Biochemist: The target is HRbin29_01455, a bacterial protein of the UPF0102 family, and the binder is a 112-residue nanobody. Both are numbered sequentially, with no antibody numbering scheme.

Target sequence: MVTGRQRLGAFAERVARHFLEARGYRFIEANVRLSPGEIDLVMRDGDEVVAVEVRARRDAEGAAAESVGRRKLQRLWRCAAAYAEARGVPLERMRVELVAVELSARGRVERVEHFTALEIPDEDPAAW

Starting nanobody: EVQLVESGGGLVQAGGSLRLSCVASGITIKGSYMAWYRQPPGNERDWVATIDGDKLYYADSVKGRFTVSRDNAKNTLYLQMNSLEPEDTATYYCWDLYDDIWGQGTLVTVSS

The predicted pose of the binder on its target:
Amino acid sequence: MVTGRQRLGAFAERVARHFLEARGYRFIEANVRLSPGEIDLVMRDGDEVVAVEVRARRDAEGAAAESVGRRKLQRLWRCAAAYAEARGVPLERMRVELVAVELSARGRVERVEHFTALEIPDEDPAAW
Amino acid sequence: EVQLVESGGGLVQAGGSLRLSCVASGITIKGSYMAWYRQPPGNERDWVATIDGDKLYYADSVKGRFTVSRDNAKNTLYLQMNSLEPEDTATYYCWDLYDDIWGQGTLVTVSS
């Protein structure tokens, strides 16, 4: 049973939450399980509801640059659309973002990268 | 061990000013990502102000009245609070990104 990855993920989620709060976001809920998958954090930014994917990497030198591939972005938006439907949020009020938390070998935060307002895929997420 | 210690809270009349200090040990605050939060009596902790390297961010409710800054030589984060209002009454906390830790808080009470 691998517990180290779970502890790393939980720490990174807490860091990401506090980081976003310190940028004016407000916390709604965490670890939301939906039919298409899970959302790590759901935050509010003004009138908008933000589905946040959290990534953690230990020993992060050279691994800090994150990109979001098309398939991952589609999955994130499917989750965001399911969330919007389940909570009565208009889809046009939803955003998808990513927070990458880089940790030193000792487990201290070295850097946080925040990818804001990731584009909705060409295909309509609700049609999936 | 990383510690954050807030001080400078107290009782002040509306319209007054206070400067809060957060002394850090075990980390270097130069270039850091740090923030002030506050918890009003009976309410949740709310974000107040952030310093991220040279960038400053403020909650709408405190813009123009509060200023966050740091003194690298003293390893201290400051919150200058001017034109205080009764709604600013809260315990104020300093937060540090690198270890995701909070200080113990310092109470600010603004009387009308």
């Amino acid at each position: 049973m691998v517990t180290g990855r779970q502890r790393l993920g939980a720490f990174a989620e807490r860091v990401a939450r506090h980081f976003l709060e310190a940028r004016g976001y407000r916390f709604i809920e965490a670890n939301v399980r939906l039919s298409p998958g899970e959302i790590d954090l759901v935050m509010r930014d003004g009138d908008e509801v933000v589905a946040v994917e959290v990534r953690a990497r230990r020993d992060a030198e050279g691994a800090a640059a994150e990109s979001v591939g098309r398939r991952k972005l589609q999955r994130l938006w499917r989750c965001a659309a399911a969330y919007a439907e389940a909570r009565g949020v208009p889809l046009e009020r939803m955003r998808v973002e990513l927070v990458a938390v880089e940790l030193s070998a000792r487990g201290r935060v070295e850097r946080v990268e925040h990818f804001t307002a990731l584009e909705i895929p060409d295909e309509d997420p609700a049609a999936w | 061990e990383v510690q954050l210690v807030e001080s400078g809270g107290g009782l002040v009349q509306a319209g007054g000013s206070l400067r809060l200090s957060c002394v850090a040990s075990g980390i270097t605050i130069k270039g850091s990502y740090m923030a002030w939060y506050r918890q009003p009596p009976g309410n949740e902790r709310d974000w107040v102000a952030t310093i991220d390297g040279d960038k400053l961010y403020y909650a709408d409710s405190v813009k123009g009245r509060f200023t966050v800054s740091r003194d690298n030589a003293k390893n201290t984060l400051y919150l200058q609070m001017n034109s205080l209002e009764p709604e600013d009454t809260a315990t104020y906390y300093c937060w540090d990104l690198y270890d995701d830790i909070w200080g113990q808080g310092t109470l600010v009470t603004v009387s009308s």

Where is the site?

Structural biologist: It lies along a helical stretch of the target from F11 to R23, and takes in loop residues G24, R108 and V109 and strand residues E110 and V112. Every structure and binding verdict here comes from computation, not measurement. Each variant is compared with the working design, the best one so far.

Biochemist: What does L97I do in the nanobody's CDR3?

Structural biologist: It is predicted to impair binding severely. L97 rests against the target's F19 and V112, whereas the variant has no reliable docked position. Isoleucine is just as hydrophobic but branches nearer the backbone, so shape probably matters here.

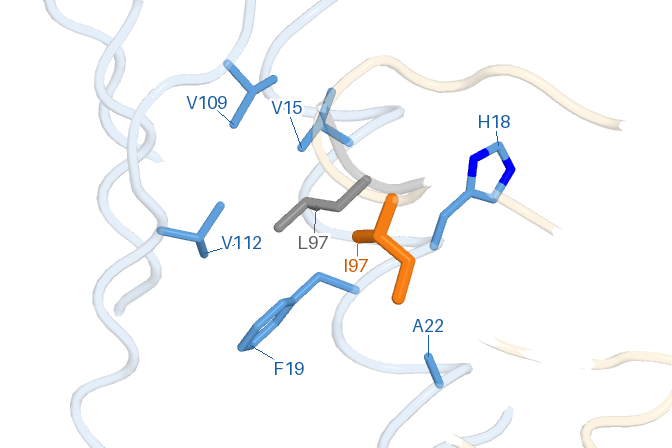
L97I overlaid on the earlier pose near target F19 and V112, with the old side chain gray, the new one orange and target residues blue. Only one of the repeated predictions is pictured each time, with dashes for its possible hydrogen bonds; the text counts only contacts that most of the models share.

Biochemist: And I27R in CDR1 together with D100E in CDR3?

Structural biologist: The modelled interface deteriorates sharply. I27 only grazes the target's R108, while D100 lies against target F11 and V15 and hydrogen-bonds to H18. The variant cannot be placed with confidence. Arginine might repel R108, or the longer glutamate might fit poorly, but the effects cannot be separated.

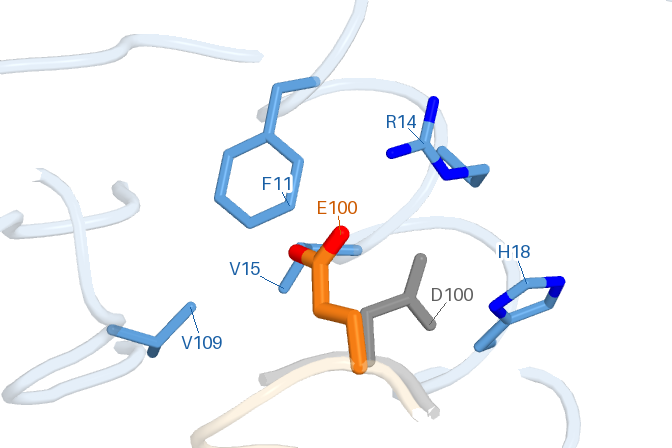
D100E overlaid on the earlier pose beside target F11, V15 and H18.

Biochemist: What about T50D in CDR2?

Structural biologist: That is expected to hurt badly. T50 touches the target's A22 and hydrogen-bonds to its backbone; with aspartate, no dependable pose emerges. A negative charge would plausibly be unwelcome next to a backbone carbonyl and a methyl group.

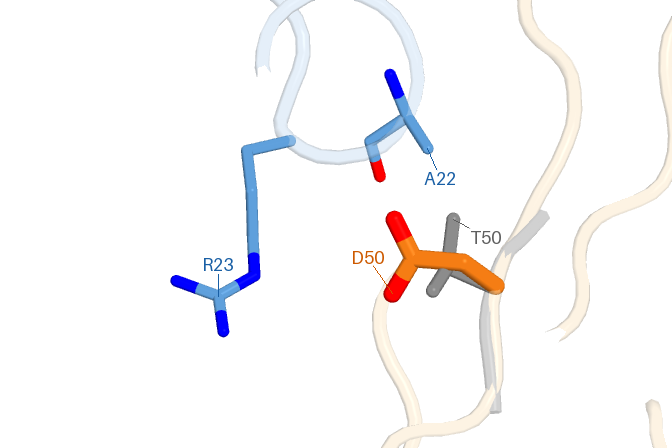
T50D overlaid on the earlier pose by target A22 and R23.

Biochemist: How does D100A fare?

Structural biologist: It is predicted to impair binding greatly. Alanine cannot make the aspartate's hydrogen bond to target H18 and has less reach toward F11 and V15. Either loss might explain why the docking becomes uncertain.

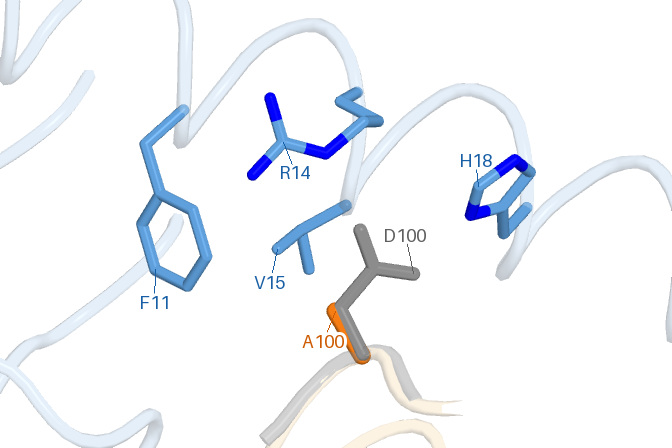
D100A overlaid on the earlier pose near target F11, V15 and H18.

Biochemist: And W95L, at the start of CDR3?

Structural biologist: The modelled interface deteriorates a great deal. W95 leans on the target's H18, and the leucine variant finds no convincing placement. The broad indole presumably covers the histidine in a way a smaller aliphatic group cannot.

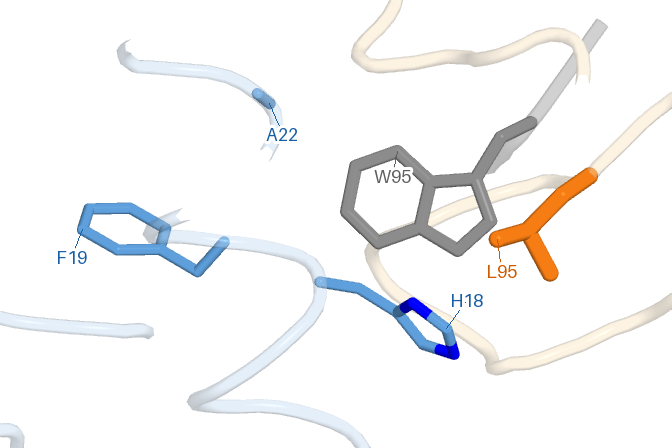
W95L with target H18, F19 and A22.

Biochemist: What happens with Y57N in CDR2?

Structural biologist: It is predicted to improve binding, and it joins the working design. Y57 lies against the target's R23, while N57 makes no consistent target contact. R23 also loses its salt bridge with the nanobody's D52 and its hydrogen bond and packing with Y33. Those losses don't explain the gain, though they suggest that gripping R23 is optional.

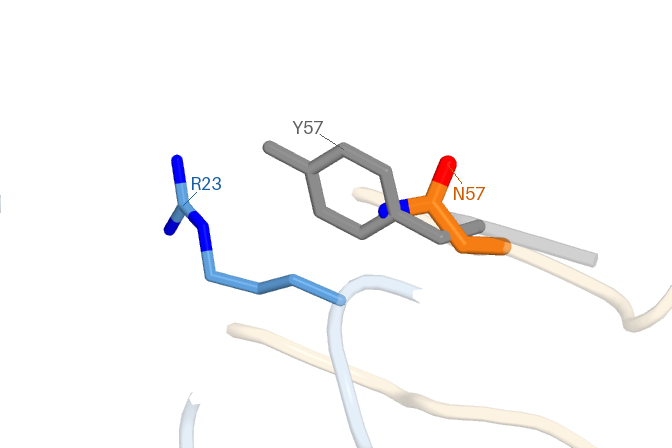
Y57N beside target R23.

Biochemist: With N57 in place, what do I27R and D100E do?

Structural biologist: The pair is again expected to hurt badly. No trustworthy pose replaces the one in which I27 brushes target R108 and D100 meets F11, V15 and H18. It remains unclear which substitution is responsible.

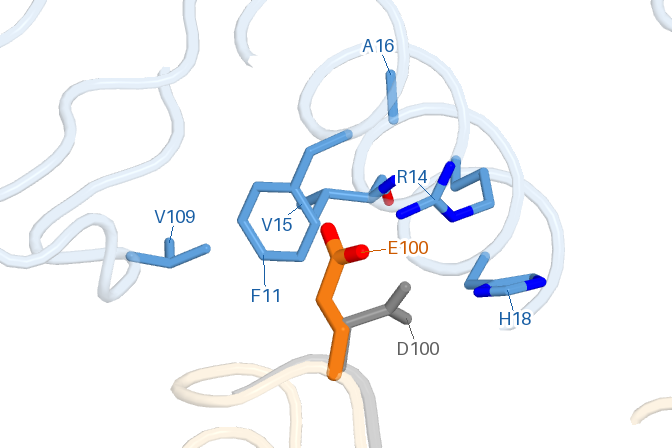
D100E overlaid on the earlier pose among target F11, R14, V15 and H18.

Biochemist: How about D99G in CDR3?

Structural biologist: The modelled interface deteriorates steeply. D99 sits against the target's R108 and forms a salt bridge with it, and the glycine variant has no settled binding mode. Removing the side chain gives up that contact and may also loosen the loop.

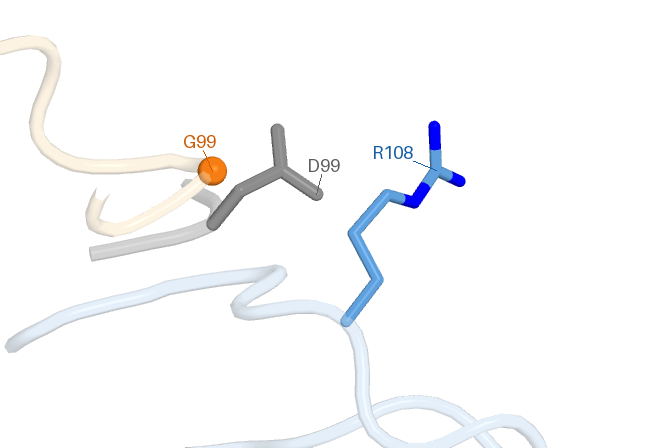
D99G next to target R108.

Biochemist: And Y33Q in CDR1?

Structural biologist: That is predicted to impair binding heavily. The tyrosine ring covers target F19 and A22, and with glutamine the complex cannot be modelled confidently. A flexible polar chain is probably a poor partner for this nonpolar patch.

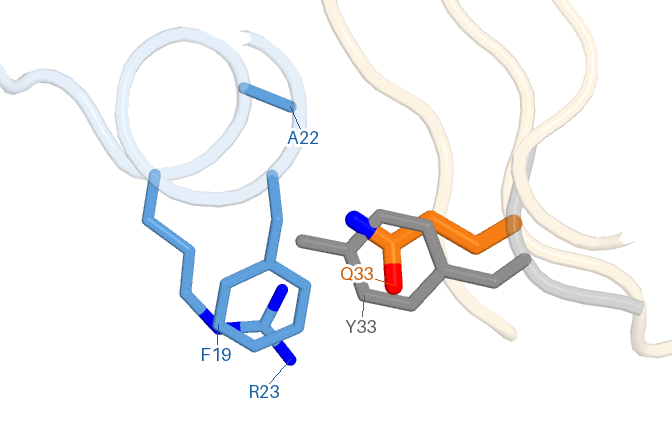
Y33Q near target F19, A22 and R23.

Biochemist: What does I27T do alone?

Structural biologist: It is expected to hurt, though less than the other setbacks so far. T27 makes a hydrogen bond to target R108, which isoleucine only skims. The contacts don't account for the decline, and an added hydrogen bond evidently guarantees nothing.

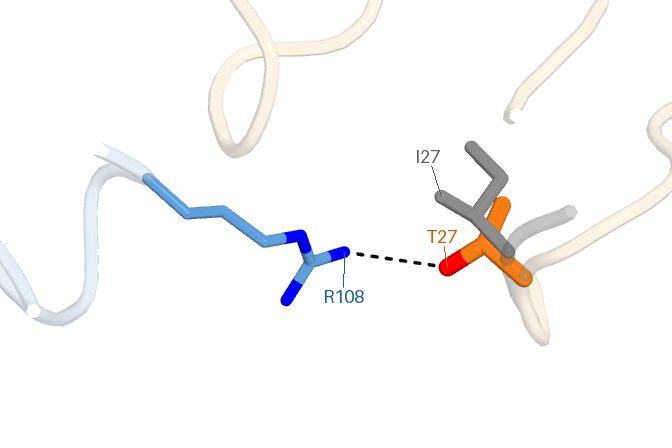
I27T beside target R108.

Biochemist: What about T50W combined with Y98D in CDR3?

Structural biologist: The modelled interface deteriorates drastically. In the working design, T50 nestles against target A22, and Y98 makes a backbone-to-backbone hydrogen bond with target V109. The variant has no credible pose. Tryptophan could crowd A22 and aspartate could unsettle CDR3, but this result cannot apportion the blame.

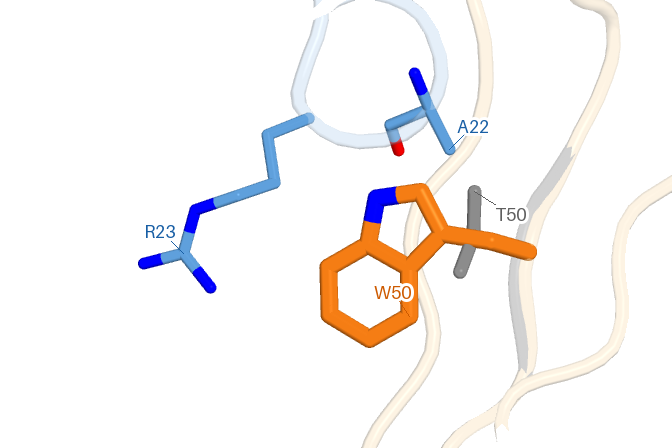
T50W overlaid on the earlier pose by target A22 and R23.

Biochemist: And D99Y?

Structural biologist: It is predicted to impair binding substantially. Tyrosine cannot keep the aspartate's salt bridge to target R108, and the prediction gives no reliable arrangement in which to see what the ring does instead.

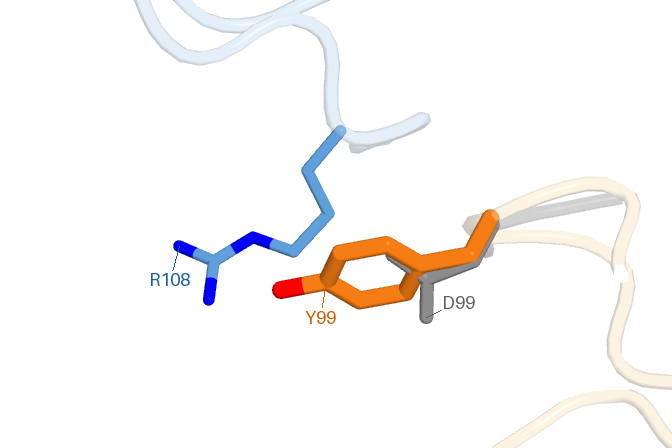
D99Y next to target R108.

Biochemist: What if Y33F and D99Y come together?

Structural biologist: The modelled interface improves, and both substitutions enter the working design. F33 keeps the ring contact with target F19 and A22, while Y99 lies against R108 and hydrogen-bonds to it in place of the salt bridge. The nanobody's Y98 gains packing with target V109 and E110, and its D100 loses the hydrogen bond to H18.

Since D99Y alone is predicted to hurt, its effect seems to depend on position 33, for reasons the contacts don't reveal. Y33F is not tested alone, so the credit belongs to the pair.

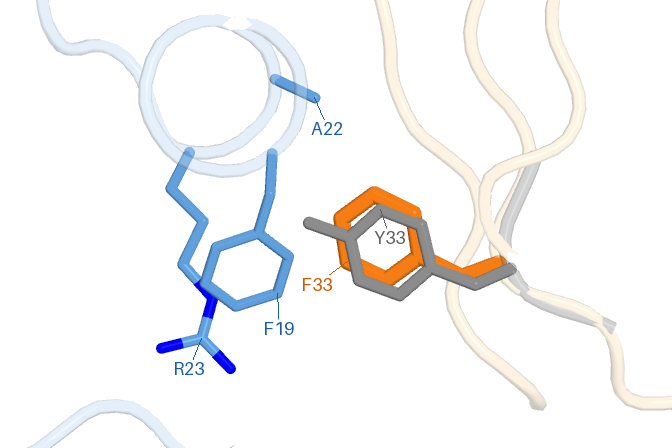
Y33F with target F19, A22 and R23.

Biochemist: How does D100Y fare on that background?

Structural biologist: It is expected to help, and it is carried forward. Y100 keeps the aspartate's contacts with target F11 and V15, adds R14 and restores a hydrogen bond to H18. The nanobody's framework Y37 also comes to rest against H18. Tyrosine probably suits this spot because its ring covers the helix surface while it still offers a polar group, a combination that alanine and glutamate lack.

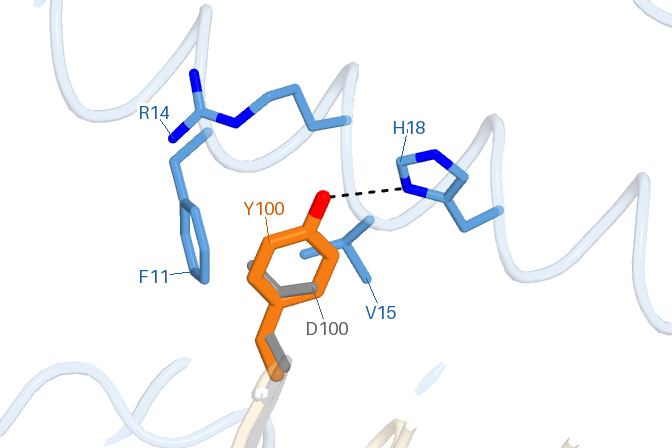
D100Y among target F11, R14, V15 and H18.

Biochemist: What about Y98D by itself?

Structural biologist: It is predicted to impair binding severely. Y98 both touches target V109 and pairs with its backbone, and the variant's placement is uncertain. Aspartate could in principle keep the backbone bond, so the likelier problem is losing the ring or putting a negative charge near target E110.

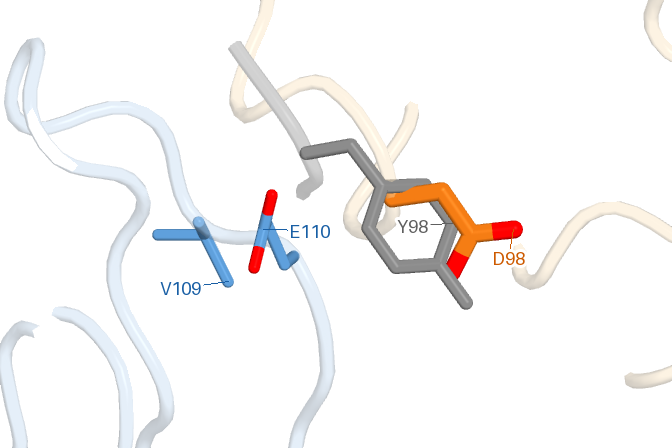
Y98D near target V109 and E110.

Biochemist: And F33R?

Structural biologist: The modelled interface deteriorates greatly. F33 now contacts target F19, A22 and R23, and the arginine variant yields no dependable complex. It would plausibly bring a positive charge onto a nonpolar patch, close to the like-charged R23.

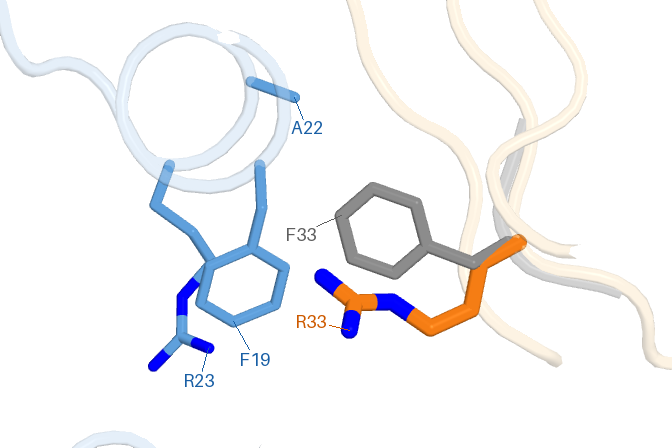
F33R overlaid on the earlier pose near target F19, A22 and R23.

Biochemist: What does F33G do?

Structural biologist: That is expected to hurt badly too. Glycine leaves nothing to cover target F19, A22 and R23, and no clear pose results. Taken with glutamine and arginine, this suggests that position 33 needs an aromatic ring.

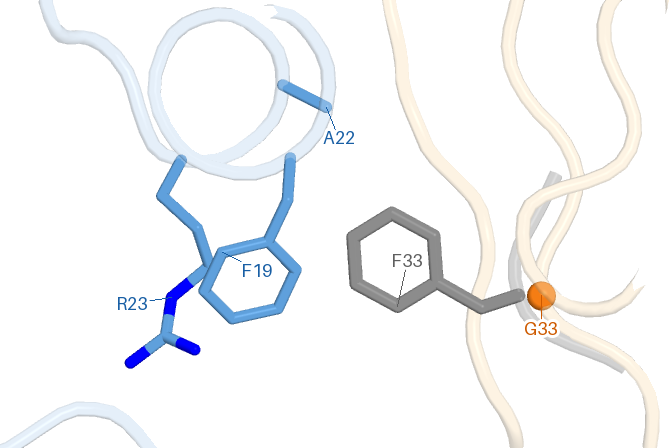
F33G overlaid on the earlier pose by target F19, A22 and R23.

Biochemist: Which design comes out best overall?

Structural biologist: The one carrying Y33F, Y57N, D99Y and D100Y. It is predicted to improve binding greatly over the start, although confidence in its modelled interface is only moderate.

Final nanobody: EVQLVESGGGLVQAGGSLRLSCVASGITIKGSFMAWYRQPPGNERDWVATIDGDKLNYADSVKGRFTVSRDNAKNTLYLQMNSLEPEDTATYYCWDLYYYIWGQGTLVTVSS

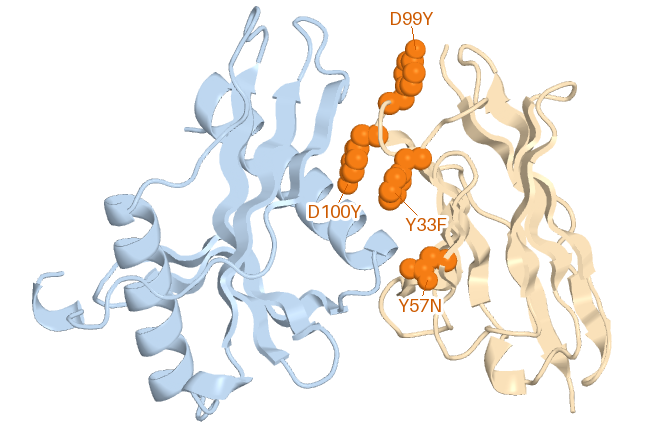
The whole final complex, with the target pale blue, the nanobody pale orange and the side chains that differ from the start as orange spheres.

Biochemist: So what does this target want from a binder?

Structural biologist: The predictions favor aromatic and hydrophobic cover along its helix. That means a ring at nanobody position 33 over target F19 and A22, tryptophan at 95 against H18, leucine at 97 against F19 and V112, and tyrosine at 100 across F11, R14 and V15, with a hydrogen bond to H18. Position 50 does well with a small, neutral threonine bonding to the backbone of A22. Beside the helix, Y98 pairs with target V109, and Y99 meets R108, though tyrosine there is favored only alongside F33.

The nanobody's framework contributes too, although no variant tests it: Y37 and W102 contact target H18, W47 covers E21, A22 and G24, and E44 forms a salt bridge with R17.

The predictions argue against aspartate at 50 or 98, glutamine or arginine at 33, isoleucine at 97, threonine at 27, and cutting back 33, 95, 99 or 100 to much smaller residues. Position 57 needs no target contact, and close-fitting cover of the helix appears to matter more than extra polar bonds to the target's R23 or R108.